Side-chain swaps in a minibinder against a halobacterial DUF1330 protein

The target, a DUF1330 domain-containing protein from Halobacteria: MTNEPNPDSIVRRKLLKAGAVIAGALGMLPSATASGRENETQTNETTQSEPAQSQKGYVIAVDGITDRDRFMNEYFPVAAETTVAHDGEALVISFDPTVLDGEWGHDLTVALEFPSVRAAKEWYADDALQEVREIRHETTAYSNLIVTSQYSPEDRA

The starting binder, 94 residues long: MKYTSDGYEVIYESKSKALRQYIAFIFLMAFPQYAGRFQIKGTKIIIRFDNKEELKEVFEKFVDFLENNYEKFSEESREELEEFLELMEEKLEK

Co-folded model of the target and the binder:
Amino acid sequence: MTNEPNPDSIVRRKLLKAGAVIAGALGMLPSATASGRENETQTNETTQSEPAQSQKGYVIAVDGITDRDRFMNEYFPVAAETTVAHDGEALVISFDPTVLDGEWGHDLTVALEFPSVRAAKEWYADDALQEVREIRHETTAYSNLIVTSQYSPEDRA
Amino acid sequence: MKYTSDGYEVIYESKSKALRQYIAFIFLMAFPQYAGRFQIKGTKIIIRFDNKEELKEVFEKFVDFLENNYEKFSEESREELEEFLELMEEKLEK
């Protein structure tokens, strides 16, 4: 019976101050909705790969972040949501890696794992992610991403 | 929900991979000095605190993030983040 939120809760007071009950309506952002298209029932033009013994695809990214607040608030939520929408997973999120040799002066180092290189490429091409690409570039002095295939010696003989 | 909190340890299970990664990003960026206190094991988020002062710092940072980014979360993610934060708030009140 007392399942309703306690109005004295700090969490609830902060959310009311932010207009959380109404802010959802105010957030008519055109952003992420374009990516969630239902075209999953596709006929398998992509059958060529994912279900069979797919090699994982890895995205490695490094960033020189110049505007942490905009990067965190305007870019990253979309990047995180789209990563999951394409069956990806963040394996590394590092702001202070230990340099063992050479130079590594990046503010952020990320490694993402996807079911295949193709899935990673589809992630990067996602309309919602591309809509915030300029924000990523505006909030960084540089932002470099690559994708590469999983090394699997047992499968390659 | 299979999460629990014992002492100064918060364990929260989230079905949302996006939320787990988002929480990890916020934590690791804001509190690199506490990086060894944070784990994701499967669908569980586990954060260890030495005292209530540390818990309070983390709690307030996450509340601020939810406050500033509320409209960007899916409804499910917002509900789970609110549950996660309320778990921490309950711990602070003990």

The site includes a helical patch of the target around Met72, Phe76 and Pro77, the nearby Ile93 and Phe95, and an N-terminal stretch around Val11 and Leu15. The binder's first helix faces the patch, its third faces the N-terminal stretch, and its second reaches both. All structures and effects here come from computation, and none from experiment. Each variant is made from, and compared with, the best design so far, called the parent sequence.

What does swapping binder Lys72 to Val do to affinity for the target? It is predicted to reduce it. The loop lysine hydrogen-bonds to the backbone of target Asn73 and rests against Pro77, whereas the variant has no reliably placed complex. Valine is short and branched, so it may lack the reach or suit the loop's shape poorly.

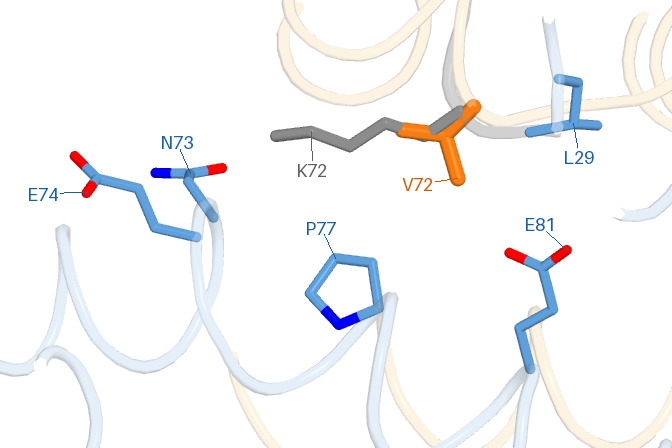
Lys72 to Val near target Asn73 and Pro77, with the old side chain gray, the new one orange and target residues blue. In every panel, a dashed line is a polar contact in that particular model; the text follows the consensus of the predictions, so the two can differ.

Should the variant with Phe25 to Ile and Leu28 to Val bind worse than the parent sequence? Yes, it is expected to. Binder Phe25, in the first helix, sits among target Phe71, Met72, Phe76, Ile93, Phe95 and Leu108, while Leu28 only grazes Ile93 and Phe95. No dependable pose emerges after the swaps. Smaller side chains may underfill this hydrophobic pocket, though the two effects cannot be separated.

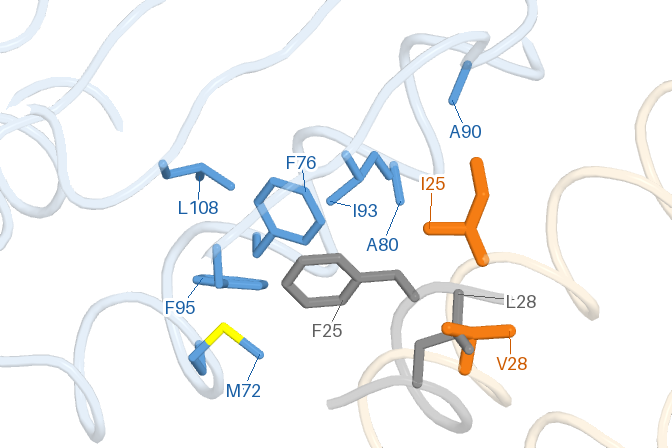
Phe25 to Ile and Leu28 to Val, with target Met72, Phe76, Ile93 and Phe95.

After Tyr70 to Phe, how well does the binder bind? In the model, about as well as before. This loop residue keeps its contact with target Leu15 and trades Ala20 for Ala18 and Ile22. The ring still finds nonpolar company, which suggests that the hydroxyl adds little. The parent sequence stays unchanged.

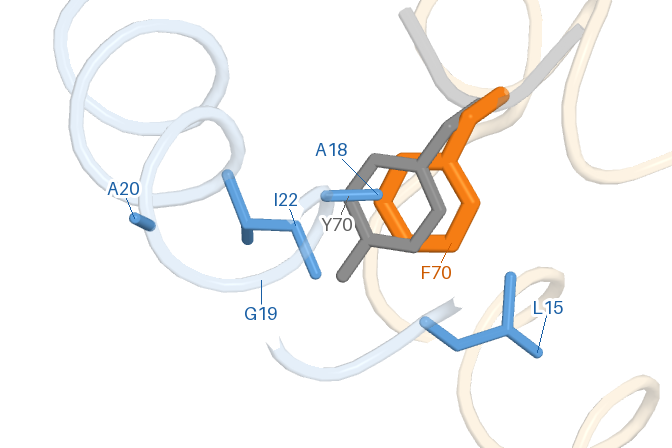
Tyr70 to Phe beside target Leu15, Ala18, Ala20 and Ile22.

Is binding enhanced by Ala18 to Tyr? No, the prediction is that it is diminished. The alanine, in the binder's first helix, lies against target Glu81 and Val84. With tyrosine the binder's position becomes uncertain. The ring or its hydroxyl may be hard to accommodate in this parent, but the contacts do not settle the cause.

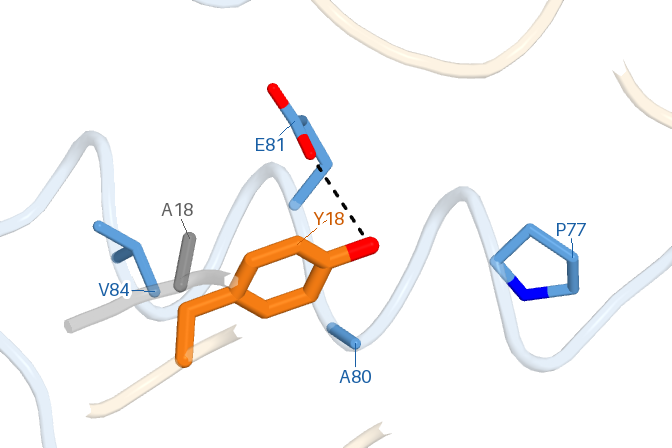
Ala18 to Tyr beside target Pro77, Ala80, Glu81 and Val84.

Do Tyr22 to Arg, Phe25 to Met and Tyr70 to Lys together affect binding? They seem to: computed binding weakens. Binder Tyr22 had covered target Phe76 and Pro77, Phe25 had filled the pocket, and Tyr70 had met Leu15 and Ala20. The variant yields no trustworthy complex. Flexible chains, two of them charged, probably replace these rings poorly, although no single swap can be blamed.

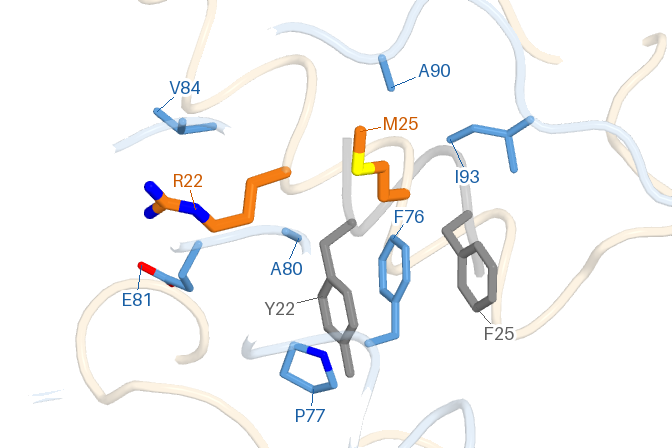
Phe25 to Met and Tyr22 to Arg, overlaid on the parent's pose near target Phe76, Pro77 and Ile93.

What do Phe25 to Tyr and Phe65 to His do to affinity? They lower the predicted affinity. Binder Phe65, in the second helix, touches target Met72, which also borders Phe25. Both swaps bring polar atoms to a greasy surface, and the model no longer settles on an arrangement. Burying such atoms without partners could be costly at either position.

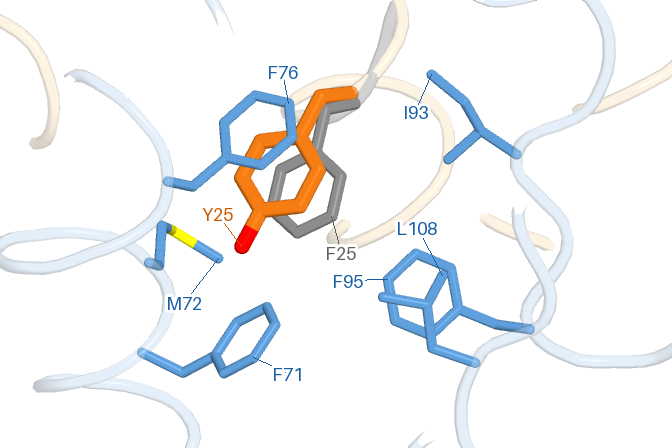
Phe25 to Tyr, overlaid on the parent's pose among target Phe71, Met72, Phe76 and Phe95.

Should Leu28 to Val with Glu71 to Ser bind worse than the parent sequence? Yes, worse, by the calculation. Binder Leu28 merely brushes target Ile93 and Phe95, and loop residue Glu71 has no lasting target contact, yet the variant cannot be placed with confidence. Such sparse contacts do not explain the result. Valine's poorer fit to helices is one possibility.

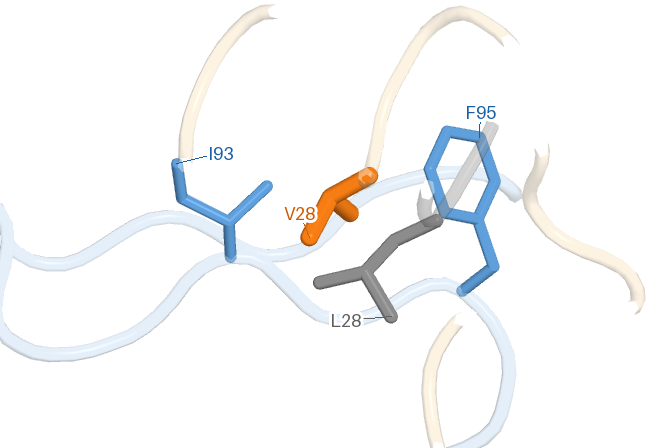
Leu28 to Val beside target Ile93 and Phe95.

After Phe25 to Trp, how well does the binder bind? Less well than before, the model suggests. Tryptophan is still aromatic, but the phenylalanine's fit among target Phe71, Phe76, Phe95 and their neighbors gives way to an unresolved pose. Since this swap comes alone, it suggests that the pocket is particular about size and shape.

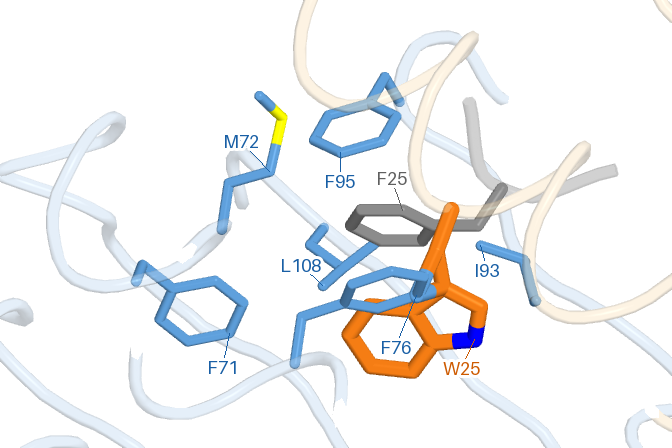
Phe25 to Trp among target Phe71, Met72, Phe76, Ile93, Phe95 and Leu108.

Is binding enhanced by Tyr22 to Arg on its own? No, it is predicted to diminish. The binder's tyrosine offers a flat face to target Phe76 and Pro77, and with arginine no convincing complex forms. A mobile, charged chain is probably a poor cover for this nonpolar surface. This swap may also account for the earlier three-swap result.

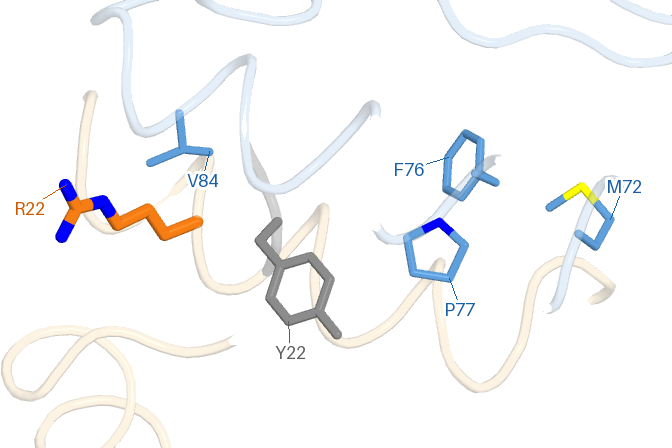
Tyr22 to Arg near target Met72, Phe76 and Pro77.

Do Glu71 to Gln and Lys72 to Gln affect binding? Apparently so: modelled binding weakens. Binder Glu71 has no steady partner on the target, while Lys72 meets Asn73 and Pro77. The variant's placement is uncertain. Glutamine can still donate hydrogen bonds, so the lysine's charge or length may matter, but the swap at 71 could also be responsible.

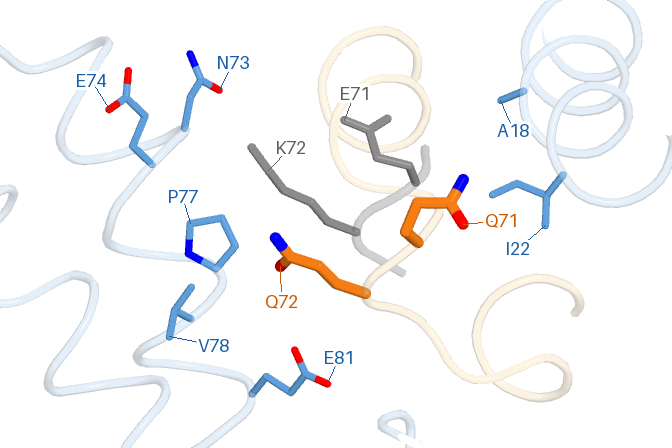
Lys72 to Gln and Glu71 to Gln near target Ile22, Asn73, Glu74 and Pro77.

What does Gln21 to Leu do to affinity? It raises the predicted affinity greatly. The glutamine, in the binder's first helix, lay against target Glu89 and Ala90 and hydrogen-bonded to the Ala90 backbone. Leucine rests on Ala80 instead. Elsewhere, binder Lys17 stops packing on target Glu89, binder Asn69 stops packing on target Asn73, and Lys72 loses its bond to the Asn73 backbone. Nonpolar contact beside the pocket appears to be worth more than all of these. This variant becomes the parent sequence.

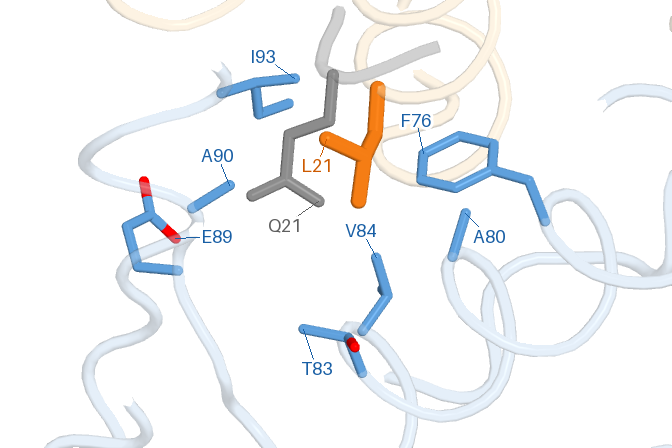
Gln21 to Leu near target Phe76, Ala80, Glu89 and Ala90.

Should Met29 to Phe with Glu89 to Ile bind worse than the parent sequence? Yes, it is expected to be far worse. Binder Met29 nestles against target Met72 and Phe95, with a backbone hydrogen bond to Arg68. Binder Glu89, in the third helix, hydrogen-bonds to target Ser9 and the Ile10 backbone. No reliable pose survives. Isoleucine cannot make those side-chain bonds, and a rigid ring may fit less well than methionine; either could be the cause.

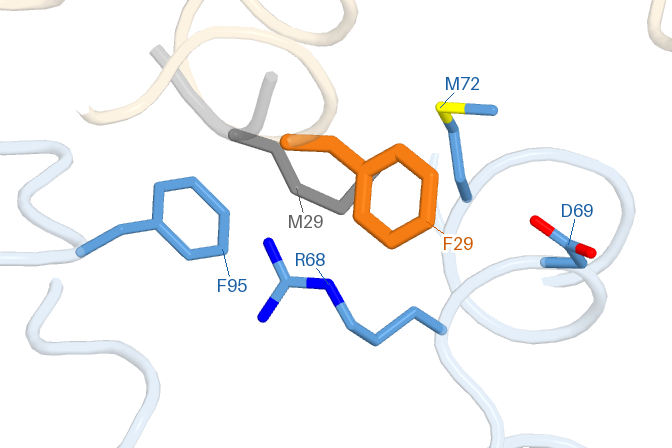
Met29 to Phe, overlaid on the parent's pose beside target Arg68, Met72 and Phe95.

After Ala18 to Phe, Phe65 to Val and Leu85 to Met, how well does the binder bind? Better than before, according to the model. Binder Phe18 extends the alanine's contact with target Glu81 to Pro77 and Ala80. Val65 still touches Met72, and Met85, in the third helix, reaches Val11 where leucine had no steady contact. The pose shifts: binder Ile26 meets target Met72, Asn69 and Lys72 regain their contacts with Asn73, and Glu86 leaves Val11.

Added nonpolar contact is a plausible reason, but no swap can claim it alone. Position 18 can evidently hold a ring, so the earlier tyrosine result may reflect its hydroxyl or the different surrounding sequence. All three swaps are carried forward.

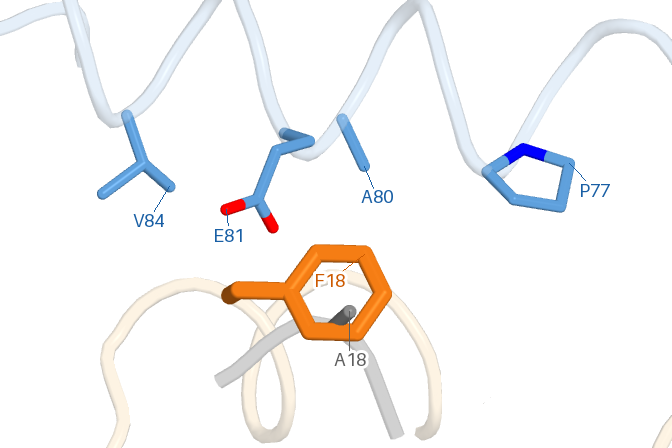
Ala18 to Phe beside target Pro77, Ala80, Glu81 and Val84.

Is binding enhanced by Phe25 to Val? No, it is predicted to be sharply diminished. In this parent the binder's ring contacts target Phe71, Met72, Phe76, Phe95 and Leu108, and with valine the model finds no firm position. Valine probably leaves much of the pocket empty. With the tryptophan result, this points to a narrow size preference.

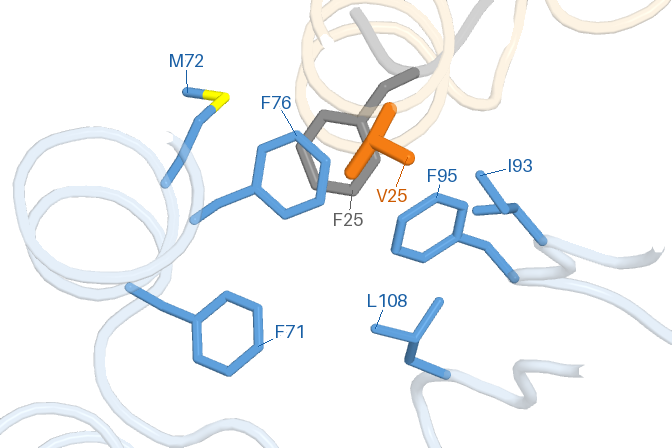
Phe25 to Val among target Phe71, Met72, Phe76, Phe95 and Leu108.

Does Met29 to Asp affect binding? It seems to: computed binding weakens a great deal. The methionine, in the binder's first helix, lies on target Met72 and Phe95, and the aspartate variant has no credible pose. Target Arg68 might look like a partner for an acid, but the existing bond to it involves the backbone. A short, charged side chain probably suits this hydrophobic rim badly.

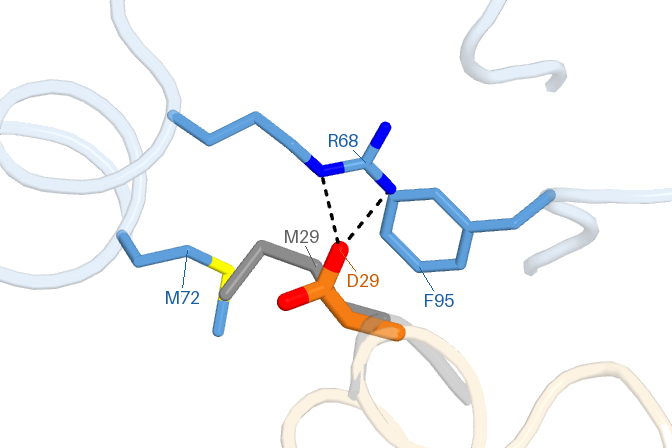
Met29 to Asp beside target Arg68, Met72 and Phe95.

What do Ala24 to Leu, Phe25 to Tyr and Lys61 to Arg do to affinity? They are predicted to reduce it steeply. Binder Ala24 has no consistent target contact, and Lys61, in the second helix, only skims Met72. The complex is left poorly defined. A hydroxyl in the Phe25 pocket is the natural suspect, since both variants carrying it fare worse, but it never appears alone.

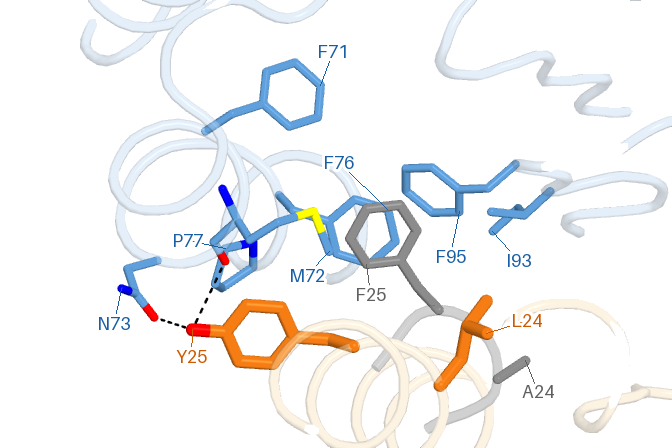
Phe25 to Tyr and Ala24 to Leu near target Phe71, Met72, Phe76 and Phe95.

Should Glu82 to Met with Glu86 to Gln bind worse than the parent sequence? No, it is expected to bind far better. Both lie in the binder's third helix. Glu82 touched target Val11, whereas Met82 spreads across Val11, Leu15 and Leu16. Position 86 stays marginal, brushing Val11 and Arg12 instead of Ser9. The pose shifts again: binder Phe18 gains target Leu26 and Gly27, Lys72 forms a backbone-to-backbone bond with Ala25, and binder Ile26 leaves Met72. Replacing an acid with a flexible nonpolar chain plausibly suits this greasy stretch, though neither swap is isolated. Both are kept.

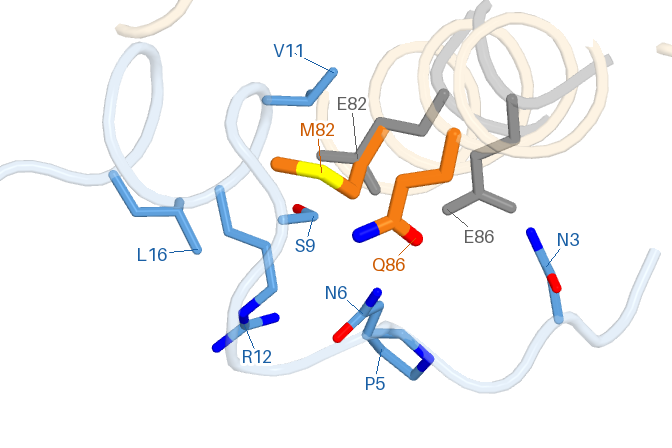
Glu82 to Met and Glu86 to Gln near target Ser9, Val11, Arg12 and Leu16.

The best design overall carries Ala18 to Phe, Gln21 to Leu, Phe65 to Val, Glu82 to Met, Leu85 to Met and Glu86 to Gln. It has a confidently modelled interface and is predicted to bind far better than the starting binder.

Its sequence: MKYTSDGYEVIYESKSKFLRLYIAFIFLMAFPQYAGRFQIKGTKIIIRFDNKEELKEVFEKFVDVLENNYEKFSEESREELMEFMQLMEEKLEK

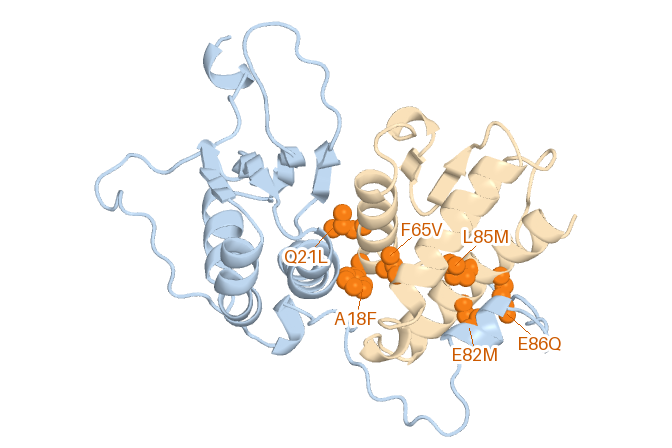
The whole final complex, with the target pale blue, the binder pale orange and the side chains that differ from the start as orange spheres.

The predictions favor a hydrophobic face on the binder's first helix: phenylalanine at 25 in the pocket around target Phe76 and Phe95, tyrosine at 22 over Pro77, methionine at 29 against Met72, and leucine at 21 on Ala80. With less certainty, because they arrive alongside other swaps, they favor phenylalanine at 18 and methionines at 82 and 85 against the target's N-terminal helix. Binder position 70 accepts tyrosine or phenylalanine, and Lys72 and the hydrogen-bonding Glu89 seem worth retaining. The predictions argue against a smaller or larger side chain at 25, probably against a hydroxyl at 25 or 18, and against charges such as arginine at 22 or aspartate at 29.